# Substitutions in a nanobody designed against an antibiotic biosynthesis monooxygenase

The target, an antibiotic biosynthesis monooxygenase from Paracoccaceae (possibly a single domain of it): MTFQLHIRTPKDIAQAARAEQRAQIVAAVDTHIEARARMLGYNSAVSCVSYRASKVQSWVDEAETFSAWRDSVWEALIALCAEPGDGEAPLPDAESVIAALPVWPG

The starting binder, a 118-residue nanobody: QVQLVESGGGLVQAGGSLRLSCVVSGSIASDYIMGWYRQAPGKQRELVAAITSEGRTLYVDSVKGRFTISKDNAKKTVYLQMNSLKPEDTADYFCNLKDVRRPYESVWGQGTQVTVSS

Residues are numbered sequentially along each chain, without an antibody numbering scheme. Every structure and every change in binding described here comes from a computer model's assessment of predicted interfaces, and none is measured.

The site spans a target helix carrying Glu75, Ala79 and Leu80, a loop from Ala82 to Asp93, and a short helix carrying Ser96 and Ala100. The nanobody's CDR1 and CDR3 lie mainly against the first helix, its CDR2 against the second, and its framework along the loop. Each mutant is built on and compared with the best design so far, called the template.

## V100Y

V100Y is predicted to bind far worse. In the template, Val100 of CDR3 packs against the target's Glu75, whereas the tyrosine mutant cannot be placed on the target with confidence. A phenol ring may need more room than the face of this helix allows.

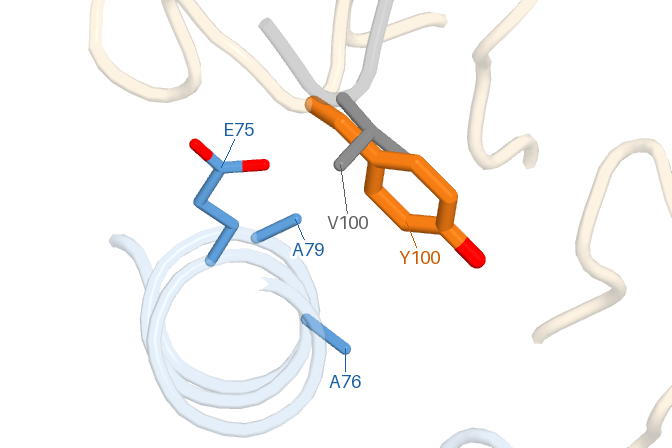
V100Y beside target Glu75, Ala76 and Ala79, with the old side chain gray, the new one orange and the target's residues blue. The close-ups each come from a single predicted structure, whose polar contacts are dashed; the description keeps to bonds found in a majority of the models.

## Y59S

The calculation favors Y59S, which becomes the template. Tyr59 in CDR2 only grazes the target's Pro92 and Ser96, and serine keeps just the light touch on Ser96. Elsewhere, the binder's Arg56 stops packing against target Leu101, and its Leu58 against Val97. Since contacts are only lost, they do not explain the gain.

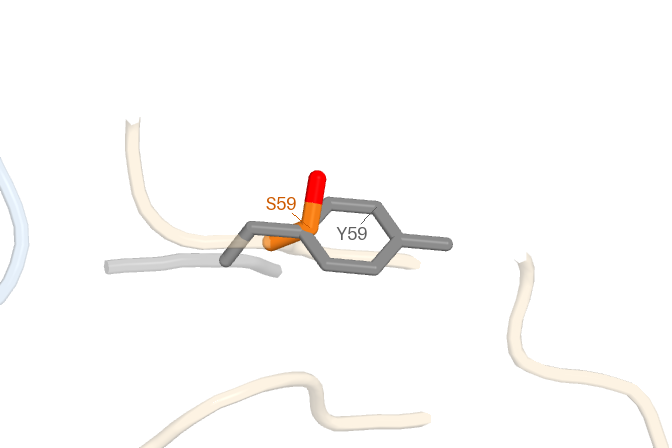
Y59S, with no target residue near enough to be drawn.

## R56N and V100I

With R56N and V100I together, predicted affinity is essentially unchanged, so the template stays. In CDR2, Asn56 packs against target Ala100 as arginine does and adds a hydrogen bond to the backbone of Leu101. Ile100, branched like valine, still rests on target Glu75.

The binder's Gln44 also gains a hydrogen bond to Asp86 and its Arg101 a salt bridge with Glu75, while its Lys98 loses packing against Ala82. Both substitutions appear tolerated, although their separate effects could cancel.

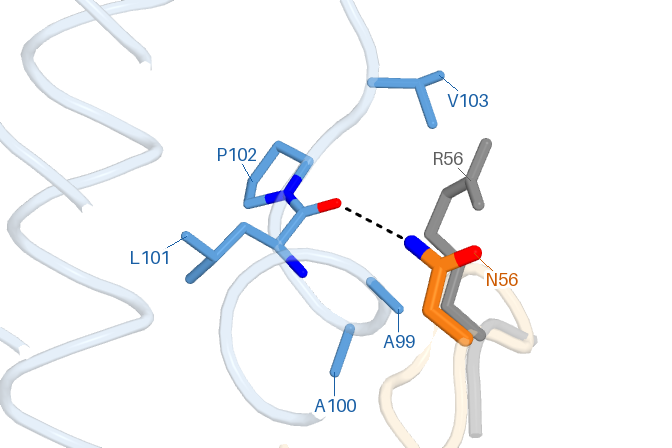
R56N next to the target stretch from Ala99 to Val103.

## K98F

K98F is predicted to destabilize the complex severely. Lys98 in CDR3 hydrogen-bonds to the backbone of target Ala79 and Ala82 and packs against Ala82. The mutant has no reliable binding mode. Carbonyls near the end of a helix are good partners for a lysine amine, and phenylalanine probably fails because it has no donor to offer them.

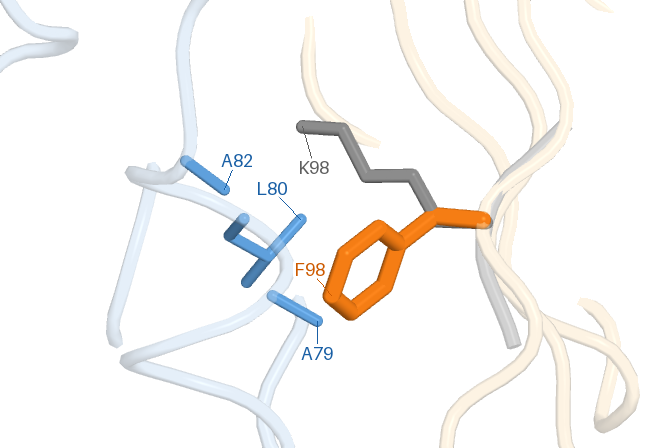
K98F laid onto the template's pose, near target Ala79, Leu80 and Ala82.

## R101K

R101K is predicted to strengthen binding and is carried forward. The template's Arg101, in CDR3, hardly reaches the target's Glu75, but lysine forms a salt bridge with it. Both side chains are positive, so the benefit likely comes from how well the shorter one positions its charge.

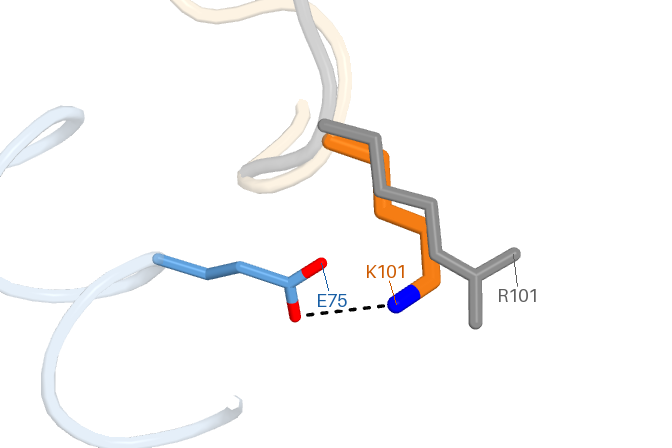
R101K and target Glu75.

## I33R and P103V

The pair I33R and P103V is strongly disfavored by the calculation. Ile33 in CDR1 packs against target Ala79 and Leu80, and Pro103 in CDR3 also covers Ala79. With both replaced, the model finds no convincing complex. Arginine brings charge to a nonpolar patch and valine removes proline's constraint on the loop, so either could be responsible.

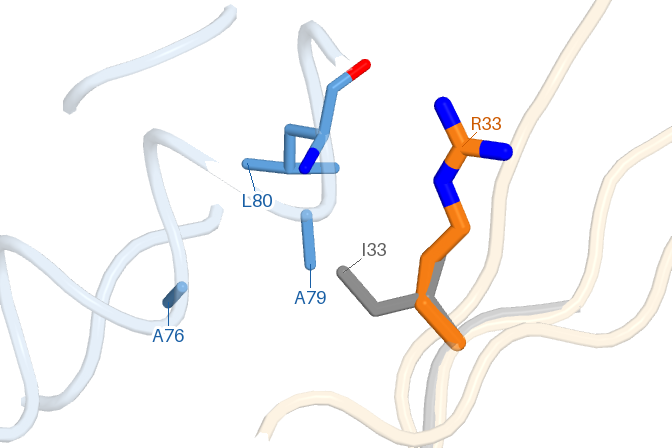
I33R laid onto the template's pose, facing target Ala76, Ala79 and Leu80.

## V100F

Predicted affinity decreases sharply with V100F. The binder's Val100 lies against target Glu75 and Ala79 in this template, and phenylalanine leaves the docking uncertain. As it behaves like tyrosine without having a hydroxyl, the bulky ring is the likely problem in both.

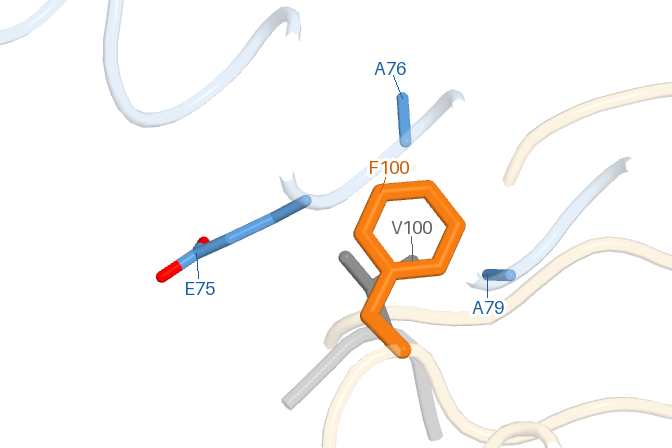
V100F beside target Glu75, Ala76 and Ala79.

## K101W

K101W is predicted to weaken binding greatly. It removes the charge with which the binder's Lys101 pairs with target Glu75, and no dependable pose remains. A large, neutral indole seems a poor match for this carboxylate.

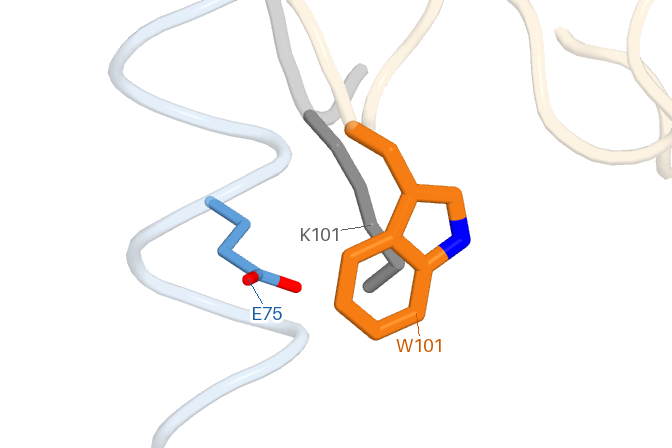
K101W laid onto the template's pose, near target Glu75.

## I33Y

I33Y is predicted to bind much worse. The binder's Ile33 fits against target Ala79 and Leu80, but with tyrosine the model cannot settle on an arrangement. Tyrosine and the earlier arginine are both longer and more polar than isoleucine, which suggests that this patch suits a compact aliphatic side chain.

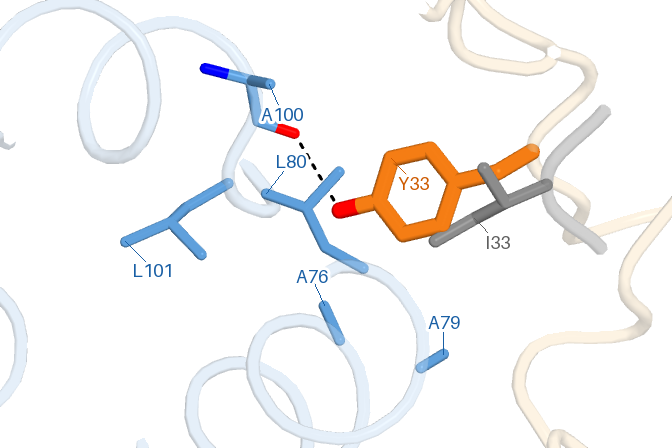
I33Y among target Ala76, Ala79, Leu80, Ala100 and Leu101.

## P103F

The calculation heavily disfavors P103F. Pro103 of the binder sits on target Ala79, while the mutant's position on the target is unresolved. Phenylalanine is hydrophobic too, so proline probably contributes its small size or its hold on the shape of CDR3, both of which the earlier valine would also alter.

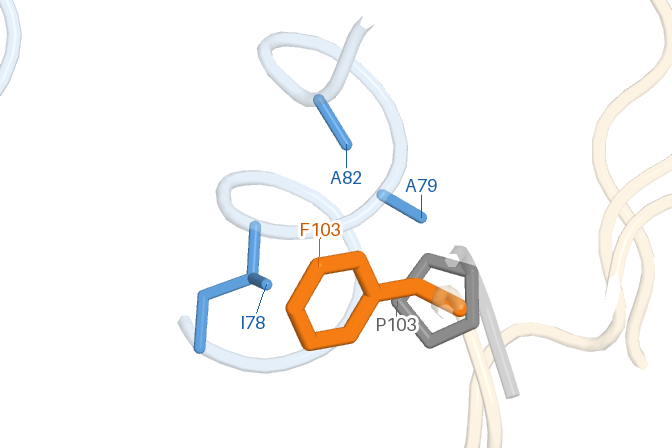
P103F near target Ile78, Ala79 and Ala82.

## D31N and L58V

Together, D31N and L58V are predicted to stabilize the complex, and this mutant becomes the template. Position 31 in CDR1 makes no lasting target contact as either aspartate or asparagine. In CDR2, Leu58 packs against target Leu80, Pro92, Ser96 and Ala100, whereas Val58 keeps only Pro92 and Ser96.

Reduced packing does not account for the improvement. Removing a negative charge might help against an acidic site, or valine might fit more comfortably, but neither substitution is tested alone.

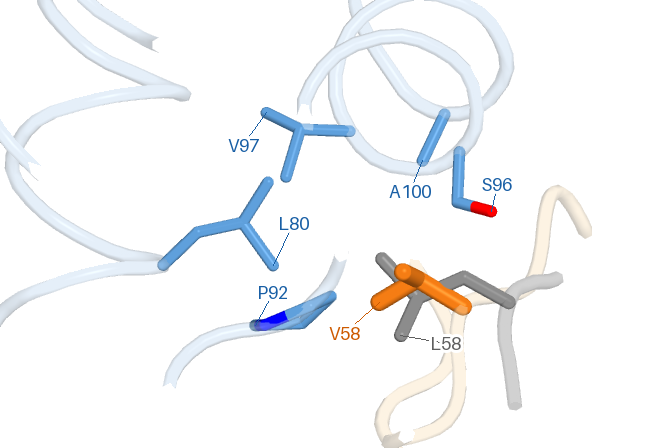
L58V amid target Leu80, Pro92, Ser96, Val97 and Ala100.

## T52V

T52V makes no appreciable difference to predicted binding and is not kept. Threonine and valine at this CDR2 position both just brush target Ala100. They have nearly the same shape, and the hydroxyl apparently matters little here.

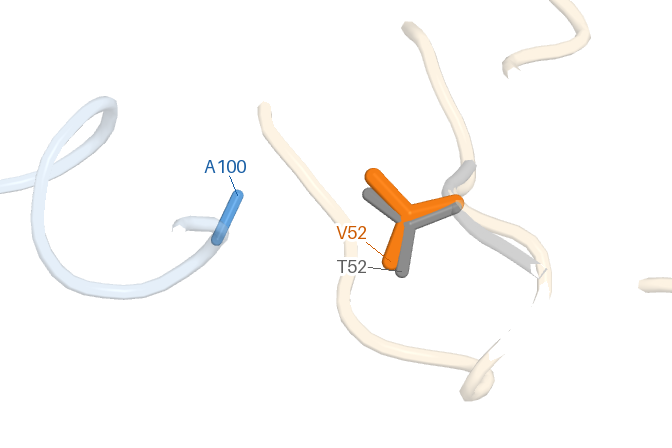
T52V near target Ala100.

## R56L

R56L is predicted to bind about as well as the template, which is retained. The binder's Arg56 packs against target Ala100 and Val103. Leucine keeps only Ala100, which the binder's Val58 now contacts as well. As with asparagine earlier, the positive charge appears dispensable.

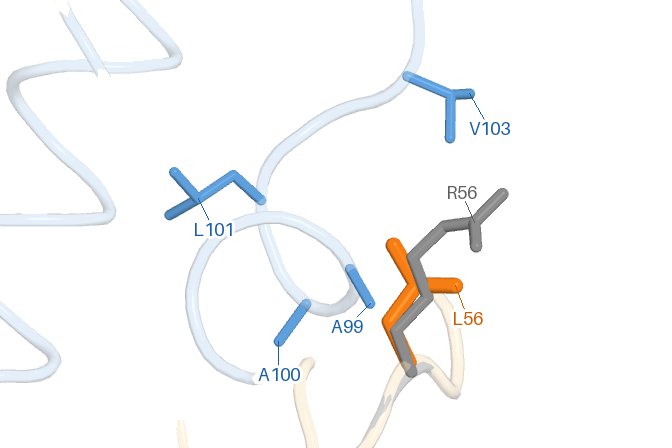
R56L beside target Ala99, Ala100, Leu101 and Val103.

## R56S

With R56S, predicted affinity falls steeply. The packing of the binder's Arg56 against target Ala100 and Val103 gives way to a complex too uncertain to interpret. Arginine, asparagine and leucine all reach Ala100 despite their different chemistry, so serine may simply be too short.

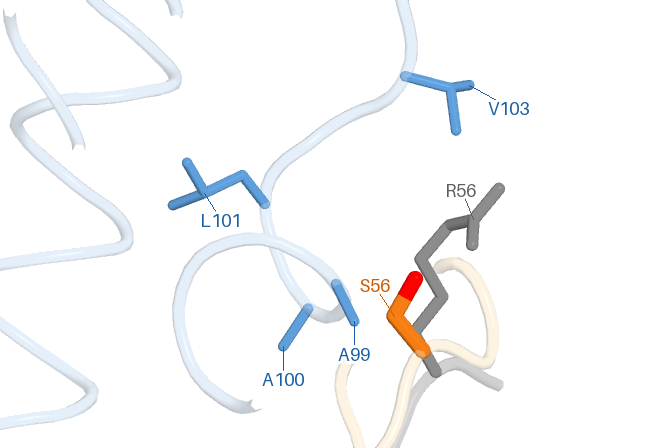
R56S beside target Ala99, Ala100, Leu101 and Val103.

## V100A

V100A is predicted to weaken binding substantially. The binder's Val100 leans on target Glu75, and trimming it to a methyl group leaves no trustworthy pose. With isoleucine tolerated and both aromatics disfavored, the position seems to require a medium-sized, branched side chain.

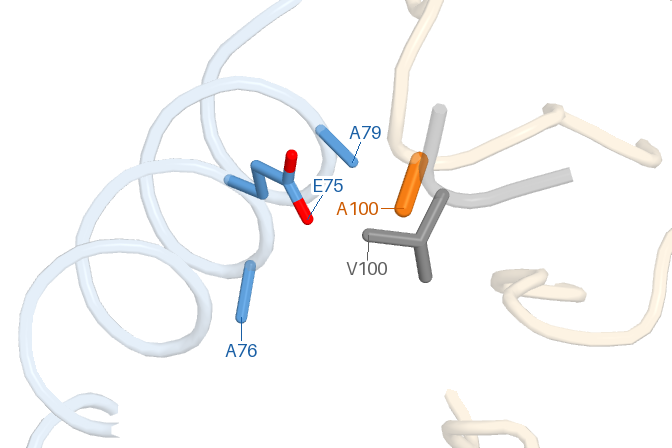
V100A beside target Glu75, Ala76 and Ala79.

## V58F and K101P

Combining V58F with K101P is predicted to destabilize the complex markedly. In the template, the binder's Val58 packs against target Pro92 and Ser96, and its Lys101 pairs with Glu75. The mutant does not dock convincingly. Phenylalanine could crowd the CDR2 contact, while proline removes the charge and restricts the CDR3 backbone, and their effects cannot be separated.

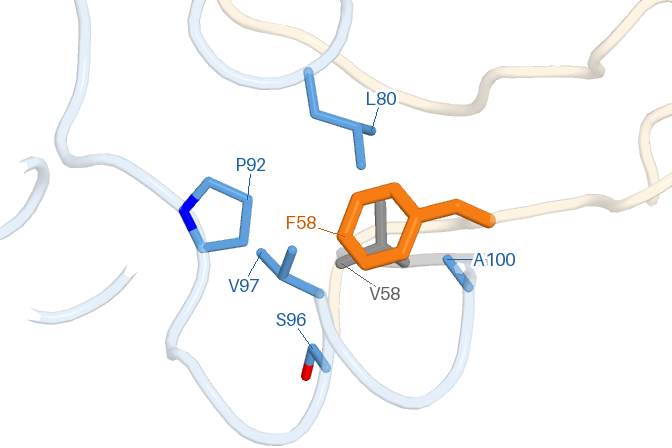
V58F amid target Leu80, Pro92, Ser96, Val97 and Ala100.

## A50S and S59Y

A50S with S59Y is predicted to bind far worse, and the template stands. Both positions are in CDR2, where Ala50 lightly touches target Leu80 and Ser59 skims Pro92. The mutant's placement is unreliable. Restoring tyrosine reverses an earlier favorable substitution, and Ser50 puts a hydroxyl near a leucine, but such faint contacts do not explain so large a loss or show which substitution causes it.

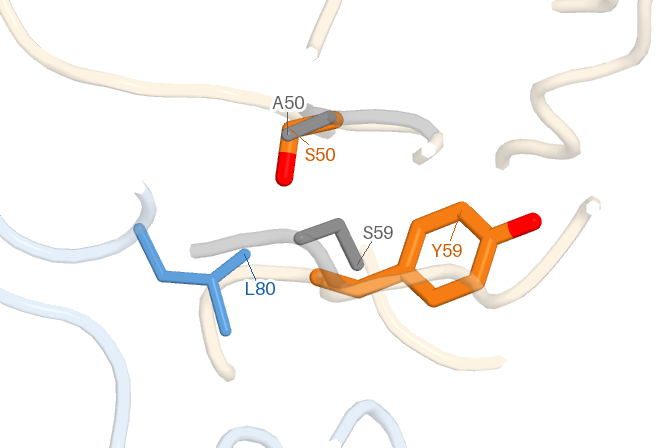
S59Y and A50S, shown with target Leu80.

## The final design

The best design carries D31N, L58V, Y59S and R101K: QVQLVESGGGLVQAGGSLRLSCVVSGSIASNYIMGWYRQAPGKQRELVAAITSEGRTVSVDSVKGRFTISKDNAKKTVYLQMNSLKPEDTADYFCNLKDVKRPYESVWGQGTQVTVSS

It is predicted to bind far better than the starting nanobody, and its modelled interface is moderately confident.

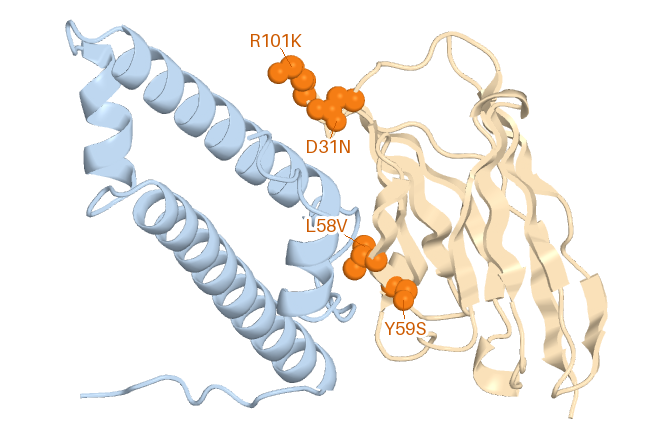
The whole final complex, with the target pale blue, the binder pale orange and the side chains that differ from the start as orange spheres.

## What this target wants from a binder

At the first helix, the predictions favor compact nonpolar side chains on the binder: Ile33 against target Ala79 and Leu80, Pro103 against Ala79, and valine or possibly isoleucine at 100 against Glu75. They also favor two binder lysines, Lys98 donating hydrogen bonds to the backbone of Ala79 and Ala82, and Lys101 pairing with Glu75.

In CDR2, the calculation prefers a side chain at 56 long enough to reach target Ala100, charged or not, and serine over tyrosine at 59. Val58, lying on target Pro92 and Ser96, is favored in combination with Asn31. Position 52 accepts threonine or valine.

Other modelled contacts go untested. The binder's Leu47 and Val60 pack against Pro92, its Tyr104 against Ala82, its Trp108 against Pro84, and its Gln44 against Asp86 and Glu88. Its Lys64 bonds with Asp93 and Ser96, while its Asp61 remains close to the like charge of Asp93.

The predictions argue against aromatic rings at binder positions 33, 98, 100, 101 and 103, and against shrinking 56 to serine or 100 to alanine. Overall, they favor a close fit of modestly sized side chains, with lysines placed to meet the target's carboxylates and backbone carbonyls.